The binder, an antibody Fv, covered a surface of strands, loops and a short stretch of helix on a phage portal protein from Lysinibacillus. This surface was rich in acidic side chains, with scattered basic and hydrophobic ones. All structures and binding effects were computed rather than measured, and may be mistaken.

Target sequence: MRTLYKIDENGFMLYGEEIFLLEDELTPDDGIYVGKPLPTNELGHQLPFQKIKWDGTQWIEGETEEEKNEREAQQLLESLKPSPNEIANAELEIKIVTMLTELEVIQ

Starting design: VH: QVQLVQSGAEVKKPGESVKVSCKASGYTFTDYNIHWVRQAPGQGLEWMGWINPRDGETQYNEKFKGRVTITADKSTSTAYMELSSLRSEDTAVYYCARNELFSWYWGQGTTVTVSS VL: DIQMTQSPSSLSASVGDRVTITCKASQNIEYQLAWYQQKPGKAPKLLISSAKRLQSGVPSRFSGSGSGTDFTLTISSLQPEDFATYFCQQTFNDPLTFGQGTKVEIK

Modelled complex:
Amino acid sequence: MRTLYKIDENGFMLYGEEIFLLEDELTPDDGIYVGKPLPTNELGHQLPFQKIKWDGTQWIEGETEEEKNEREAQQLLESLKPSPNEIANAELEIKIVTMLTELEVIQ
Amino acid sequence: QVQLVQSGAEVKKPGESVKVSCKASGYTFTDYNIHWVRQAPGQGLEWMGWINPRDGETQYNEKFKGRVTITADKSTSTAYMELSSLRSEDTAVYYCARNELFSWYWGQGTTVTVSS
Amino acid sequence: DIQMTQSPSSLSASVGDRVTITCKASQNIEYQLAWYQQKPGKAPKLLISSAKRLQSGVPSRFSGSGSGTDFTLTISSLQPEDFATYFCQQTFNDPLTFGQGTKVEIK
């Protein structure tokens, strides 16, 4: 039993299109298939990829340095946004302080 | 355009080491692996290993294990191959290459001659 | 290690001839085979990847076929610039290995 991975015209692995062939079965001619196993660590676990890409000889990370920097920048920006609860609490606090200040000014 | 420019020819004696450089330009150096391949006079090509310049991960042909070290310097977009304990059979043209599915780009080659 | 055996080691041909070079792998490598052209004093040039995928800028007279263990490079009508040495390379497993080469000479 052997596993083949289907790739698109740019080398990116097409998830969910893996095929399993008996040793004497012919490799399909309906796409580009790669029979090299996905790389694993010393414990046999598949190495993590953002985008699995075939470069003609090796499976590599297909996320470019620029794409990675953009993804990480976007993640940081999202983590800096206040949650809906934080916004609501701040608005309530301002409202309370505003009402207390108005009572003091009238007096 | 992608270019790989290698350092000049070297003449060495048995037991010495050689370090060949490969300067990349025309692309993002950290997005592609760099391979090293050699060719002895009148012989076929022999794969020595690759490096991933982003994290420094390497893979070596076991034939050269213990004698070859491949490194990369992100700041200069340059890969290096060092072969130690040189023997006369290490006389060859050494190539760096960057590959992708549709394109292999080769350096011009570096002749290393090992003679007594 | 996967052994790659090319046939013939050399051949003589005339401009316009159909040239066929074969490459046999010591084990099933699916489609993971590349073909290179090399002229004296020059770096190799990739012609075909994944057994049959013609590289950009390579003339259509070059074609590749085969899968598994038996592969063929065909030049349909030999041109003066095609006199060179041709190598196959398996891209299935490390260490990557090359055929010994086929020298195509002018008759």
């Amino acid at each position: 039993m052997r596993t083949l991975y289907k790739i698109d015209e740019n080398g990116f692995m097409l998830y969910g299109e893996e095929i399993f062939l008996l040793e004497d079965e012919l490799t399909p001619d309906d796409g580009i298939y790669v029979g090299k196993p996905l790389p694993t660590n010393e414990l046999g676990h598949q190495l993590p990829f953002q985008k699995i890409k075939w470069d003609g000889t090796q499976w590599i990370e297909g996320e470019t340095e620029e794409e990675k920097n953009e993804r990480e920048a976007q993640q940081l920006l999202e983590s800096l946004k206040p949650s809906p609860n934080e916004i609501a609490n701040a608005e309530l606090e301002i409202k309370i302080v505003t009402m207390l200040t108005e009572l003091e000014v009238i007096q | 355009q992608v270019q790989l420019v290698q350092s000049g020819a070297e003449v060495k004696k048995p037991g010495e080491s050689v370090k060949v450089s490969c300067k990349a330009s025309g692309y993002t150096f950290t997005d592609y692996n760099i391979h090293w391949v050699r060719q002895a006079p009148g012989q076929g090509l022999e794969w020595m290993g690759w490096i991933n310049p982003r994290d420094g991960e390497t893979q070596y042909n076991e034939k050269f294990k213990g004698r070859v070290t491949i490194t990369a310097d992100k700041s200069t977009s340059t890969a290096y191959m060092e072969l130690s304990s040189l023997r006369s059979e290490d006389t060859a043209v050494y190539y760096c290459a960057r590959n992708e599915l549709f394109s292999w780009y080769w350096g011009q080659g570096t002749t290393v001659t090992v003679s007594s | 290690d996967i052994q790659m055996t090319q046939s013939p080691s050399s051949l003589s041909a005339s401009v316009g001839d159909r040239v066929t070079i074969t490459c046999k792998a010591s084990q099933n490598i699916e489609y993971q085979l590349a073909w290179y052209q090399q002229k004296p004093g020059k770096a190799p040039k990739l012609l075909i990847s994944s057994a049959k995928r013609l590289q950009s800028g390579v003339p259509s007279r070059f074609s590749g076929s085969g899968s598994g263990t038996d592969f063929t490079l065909t030049i349909s009508s030999l041109q003066p610039e095609d006199f060179a040495t041709y190598f196959c390379q398996q891209t299935f497993n490390d260490p990557l290995t090359f055929g010994q080469g086929t020298k195509v000479e002018i008759k």

Binder residues are marked HC (heavy chain) or LC (light chain), and unmarked residues belong to the target. Numbering is sequential along each chain.

## Step 1

LC N28W + LC F92D replaced an asparagine that grazed R2 and a phenylalanine resting on G35. The predicted affinity class was essentially unaltered, and the starting design was retained. The tryptophan packed against R2 and L26, but the aspartate only brushed K36, and LC Q32 lost its hold on V34 and G35. Gains and losses may have cancelled.

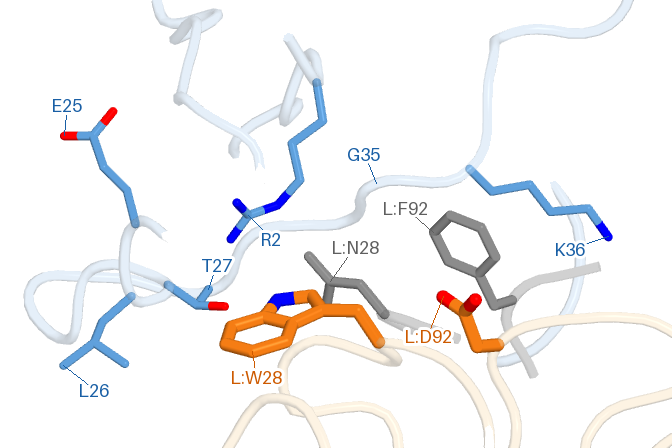
LC N28W + LC F92D near R2, L26, G35 and K36, with old side chains gray, new ones orange and target residues blue. Dashes in these pictures mark polar contacts in a single prediction; the text follows the consensus of the predictions, so the two can differ.

## Step 2

In HC L101I + LC N93I + LC D94T, the leucine had shared a backbone hydrogen bond with D55, the asparagine had skimmed K36, and the aspartate had formed a salt bridge with K36 and a hydrogen bond with Q58. The variant was annotated as affinity-lowering in the prediction. HC I101 kept the backbone bond and packed against I7, G11 and W54, while LC I93 added little. LC T94 held no stable contact, so the lost salt bridge probably outweighed the new packing.

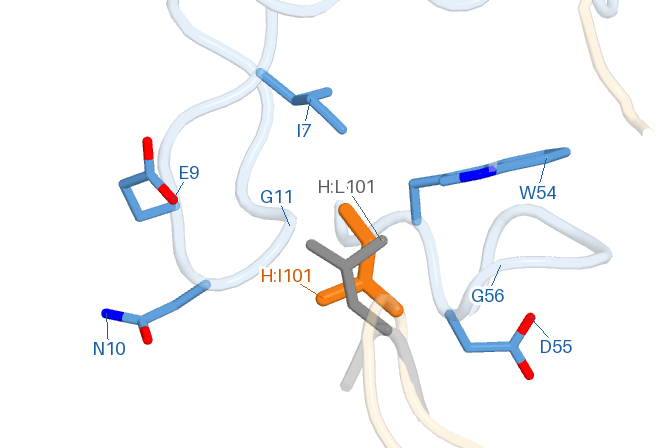
HC L101I near I7, G11, W54 and D55.

## Step 3

HC D31E + LC R53K + LC D94G altered residues that touched, respectively, T64 and the E65 backbone, the E9 backbone, and K36 and Q58. Introducing them lowered the predicted affinity. HC E31 preserved its contacts, but LC K53 and LC G94 both disengaged, a plausible source of the decline.

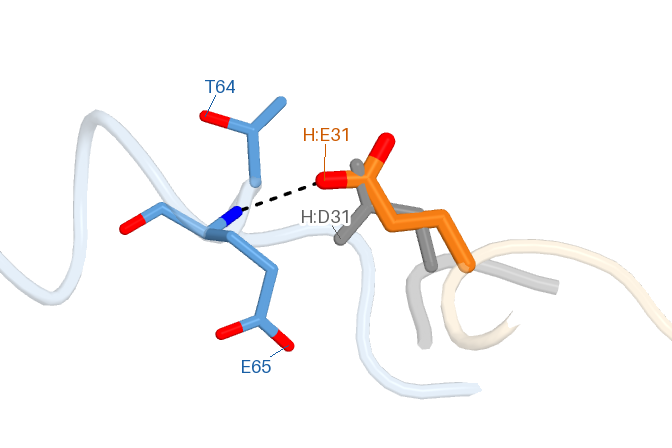
HC D31E beside T64 and E65.

## Step 4

HC R54L + LC T91Y replaced an arginine bonded to the E63 backbone and paired with E65, and a threonine bonded to the G56 backbone and lying against T57. The predicted affinity class was severely compromised. The complex could not be modelled reliably, so any explanation is tentative: leucine cannot pair with glutamate, and tyrosine may have been too bulky.

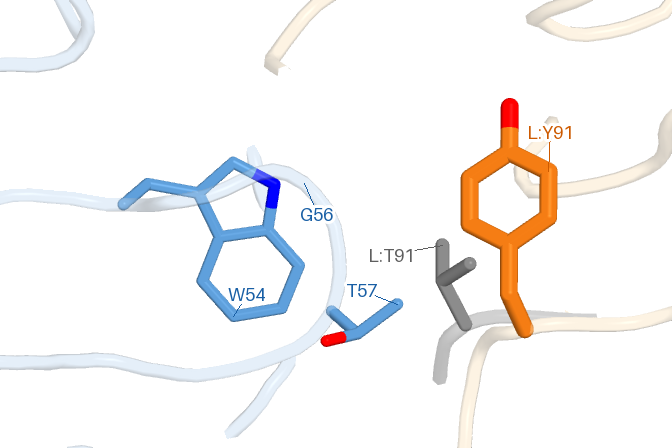
LC T91Y near W54, G56 and T57.

## Step 5

Before HC F102Y + LC Y31R, the phenylalanine lay at the edge of E9 and N10, and the tyrosine packed on T27 and bonded to the T27 and P28 backbones. The variant was predicted to be affinity-enhancing and became the best design so far. HC Y102 packed against E9 and bonded to its backbone, while LC R31 held T27 and added a salt bridge with D29. Both probably suited these acidic loops, although their contributions were not separated.

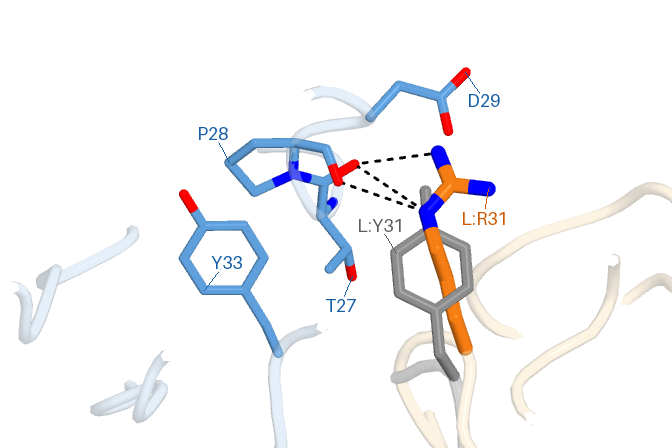
LC Y31R beside T27, P28 and D29.

## Step 6

HC N99G + HC Y102L + LC S50K replaced an asparagine hydrogen-bonded to D55 and T57, the tyrosine on E9, and a serine that grazed I32. Introducing them sharply lowered the predicted affinity relative to the step 5 design. No dependable pose emerged. Removing the hydrogen-bonding groups of two CDR-H3 side chains may have unsettled the interface.

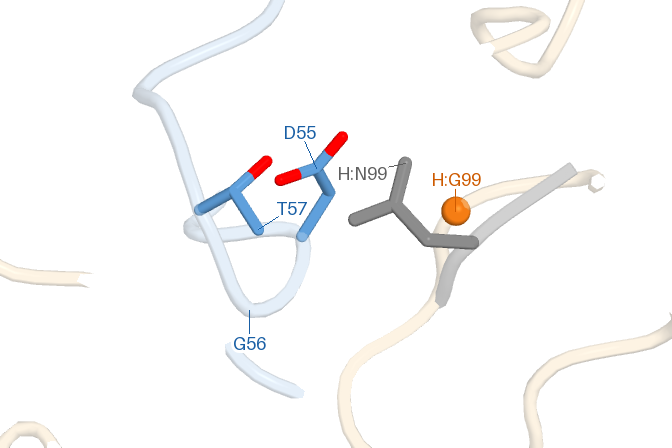
HC N99G near D55, G56 and T57.

## Step 7

HC T30K + HC L101G changed a threonine hydrogen-bonded to E65 and a leucine that now packed on I7 while bonding to the D55 backbone. The computed affinity class was heavily compromised. The lysine formed a salt bridge with E65 and the glycine kept the backbone bond, but the I7 packing vanished, as did the HC Y102 bond to E9. Glycine probably left a gap and loosened the loop.

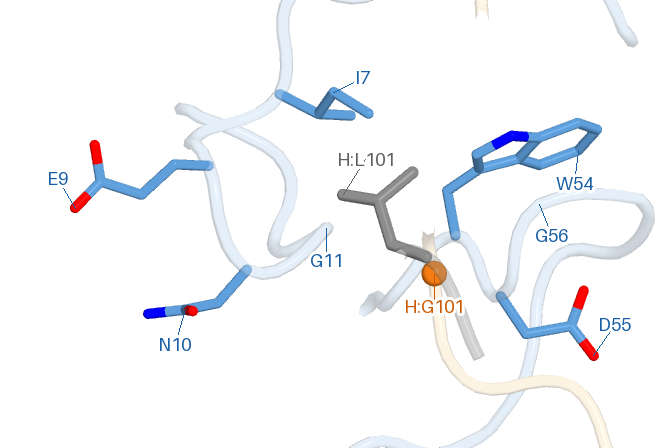
HC L101G near I7, W54 and D55.

## Step 8

LC T91Y + LC F92D replaced neighbors that rested on T57 and G35, respectively. The prediction marked this variant as strongly affinity-lowering. The tyrosine packed against W54 and T57 and the aspartate paired with R2, yet HC Y102 lost its bond to E9 and LC R31 its packing on T27. Since LC F92D had been tolerated in step 1, in a different context, the bulky tyrosine was the likelier cause.

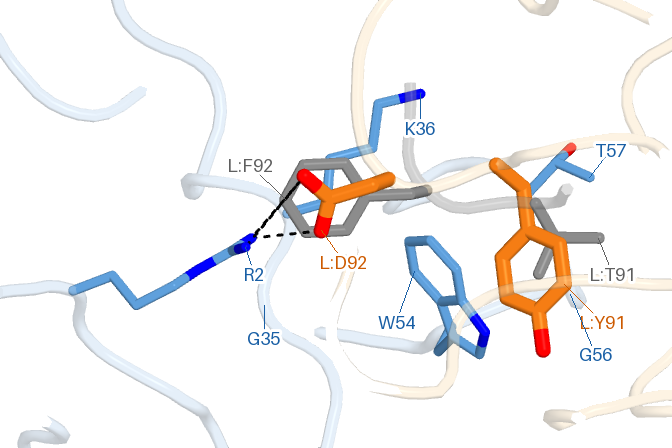
LC T91Y + LC F92D near R2, G35, W54 and T57.

## Step 9

HC D31T + LC R53T replaced an aspartate that touched T64 and bonded to the E65 backbone, close to that residue's like charge, and an arginine now lying on I32. Introducing the pair reduced the modelled affinity. The threonines only brushed I60 and I32, respectively, so relief of charge repulsion apparently did not repay the lost contacts.

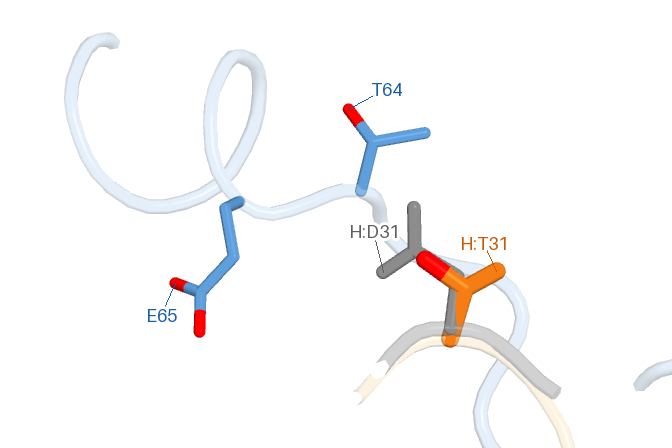
HC D31T near T64 and E65.

## Step 10

HC Y102F + LC R31K + LC Q32E altered the tyrosine on E9, the arginine on T27 and D29, and a glutamine that packed on V34 and bonded to the G35 backbone. The predicted affinity class was greatly compromised. The lysine kept the D29 salt bridge, but all three positions lost their hydrogen bonds to the target backbone. Charge pairing alone seemed insufficient, and glutamate, unlike glutamine, cannot normally donate a side-chain hydrogen bond.

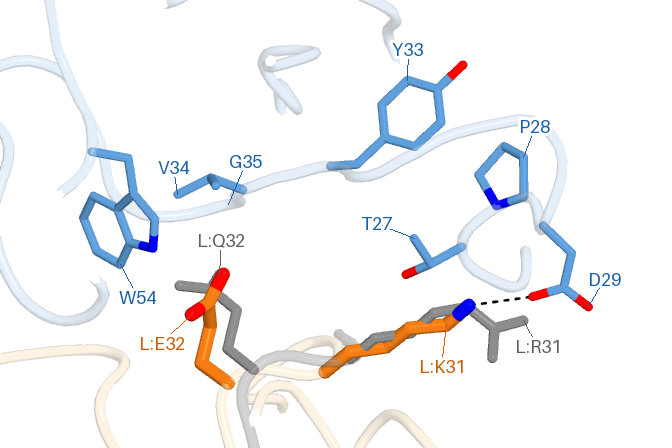
LC Q32E + LC R31K near T27, D29, V34 and G35.

## Step 11

HC R54I + LC R53N removed two arginines, the first engaging E63 and E65 and the second resting on I32. The variant was computed to be affinity-lowering. The isoleucine found no lasting partner and the asparagine scarcely reached I32. Together with step 4, this suggested that a hydrophobic side chain at HC 54 suited the acidic patch poorly.

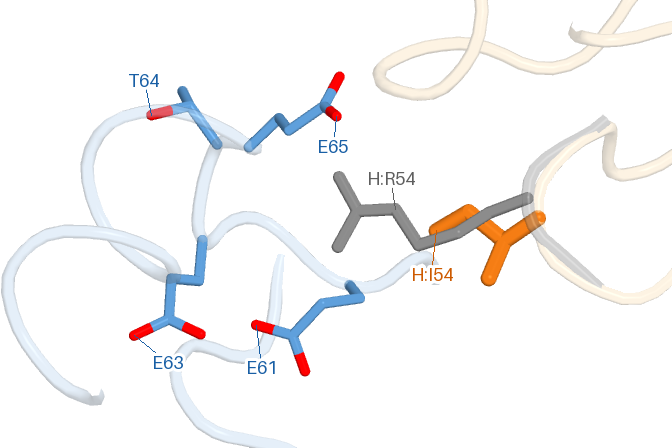
HC R54I near E63 and E65.

## Step 12

LC E30D + LC R31N + LC D94E changed residues that formed salt bridges with R2, D29 and K36, respectively. Introducing them weakened the predicted binding. LC D30 kept R2 but lost L4 and T27, LC N31 only grazed Y33, and LC E94 brushed Q58 without pairing with K36. Side-chain length thus appeared to matter even where charge was conserved.

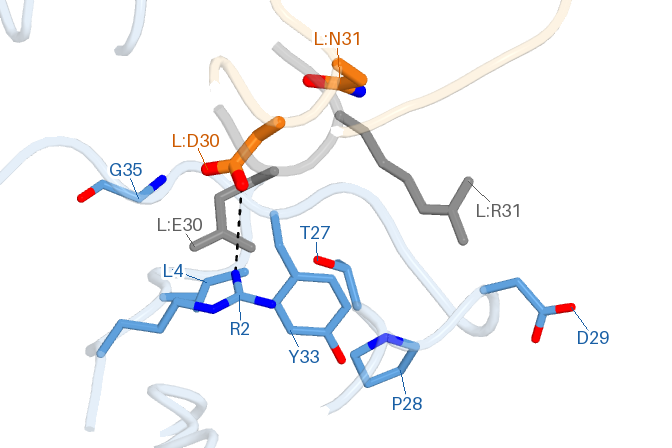
LC E30D + LC R31N near R2, L4, T27 and D29.

## Step 13

HC N33H + HC Y102K + LC R53E replaced an asparagine loosely near D55, Q58 and I60, the tyrosine on E9, and the arginine on I32. The predicted affinity class was improved, and this became the best design so far. The histidine packed against I60, the lysine kept the tyrosine's contacts and added a salt bridge with E9, and the glutamate still lay on I32. LC Q32 also gained contacts with Y33 and W54, although HC N99 released D55. The added packing and charge pairing probably helped, but no change was tested alone.

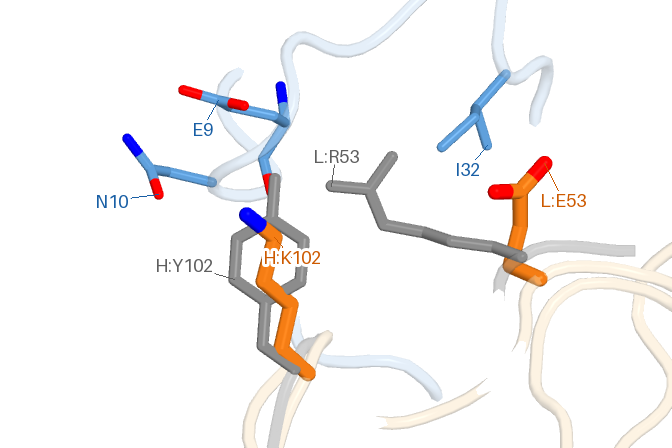
HC Y102K + LC R53E beside E9, N10 and I32.

## Step 14

LC R31M + LC T91D replaced the arginine engaging T27, P28 and D29 and the threonine on G56 and T57. Against the step 13 design, the variant was predicted to be affinity-lowering. The methionine retained only packing on T27, and the aspartate lay against W54, G56 and T57 without the hydrogen bond to G56. Trading polar bonds for packing probably accounted for the drop.

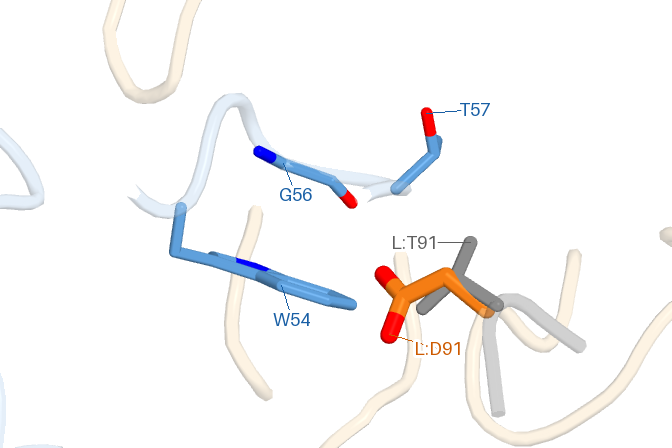
LC T91D near W54, G56 and T57.

## Step 15

HC T28Y + LC D94S changed a threonine at the fringe of E65 and the aspartate bound to K36 and Q58. Introducing them markedly lowered the predicted affinity. The tyrosine packed against E65 and E66, but the serine made no stable contact and HC R54 lost its salt bridge with E65. The loss of both salt bridges was the likely cause.

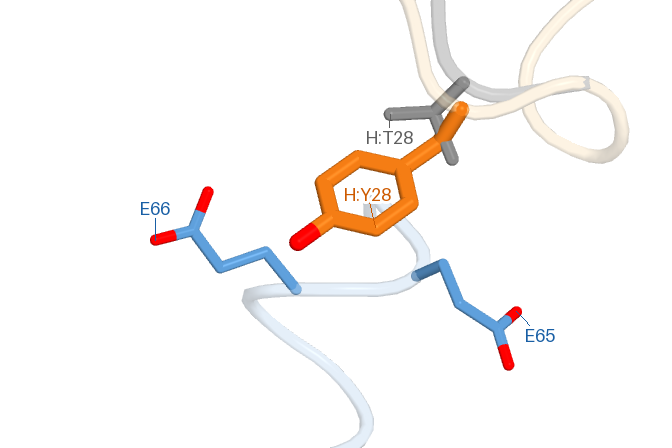
HC T28Y beside E65 and E66.

## Final design and target preferences

The best design overall came from step 13 and carried HC N33H + HC F102K + LC Y31R + LC R53E relative to the start. Its predicted binding was far better, with a confidently modelled interface.

Final design: VH: QVQLVQSGAEVKKPGESVKVSCKASGYTFTDYHIHWVRQAPGQGLEWMGWINPRDGETQYNEKFKGRVTITADKSTSTAYMELSSLRSEDTAVYYCARNELKSWYWGQGTTVTVSS VL: DIQMTQSPSSLSASVGDRVTITCKASQNIERQLAWYQQKPGKAPKLLISSAKELQSGVPSRFSGSGSGTDFTLTISSLQPEDFATYFCQQTFNDPLTFGQGTKVEIK

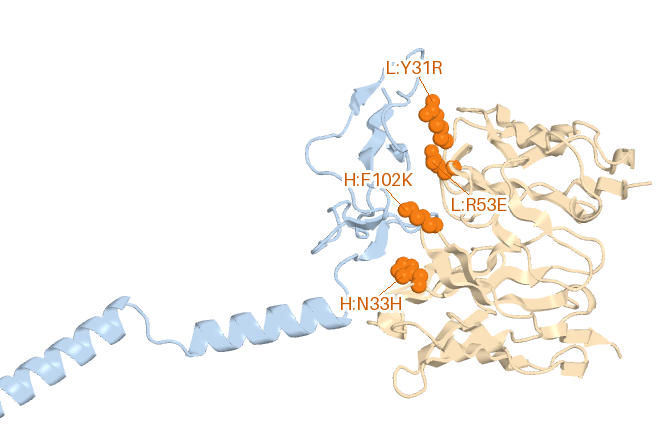
The final complex, with the target pale blue, the binder pale orange and side chains that differ from the start as orange spheres.

Changes were always made in groups, so preferences at single positions remain inferences. The predictions favored long basic side chains that could meet both a carboxylate and nearby backbone: HC R54 at E63 and E65, HC K102 at E9, and LC R31 at T27 to D29. The target's basic residues were best met by LC E30 at R2 and LC D94 at K36, and every variant that replaced the latter fared worse.

Between these charge pairs, the models favored a hydrophobic HC 101 against I7, histidine at HC 33 against I60, a small LC T91 beside G56 and T57, and hydrogen bonds from LC Q32, HC D31 and HC N99. LC 53 accepted either charge while it packed on I32. The predictions argued against glycine in CDR-H3, tyrosine at LC 91, hydrophobic replacements at HC 54, and giving up a salt bridge or backbone hydrogen bond for extra packing.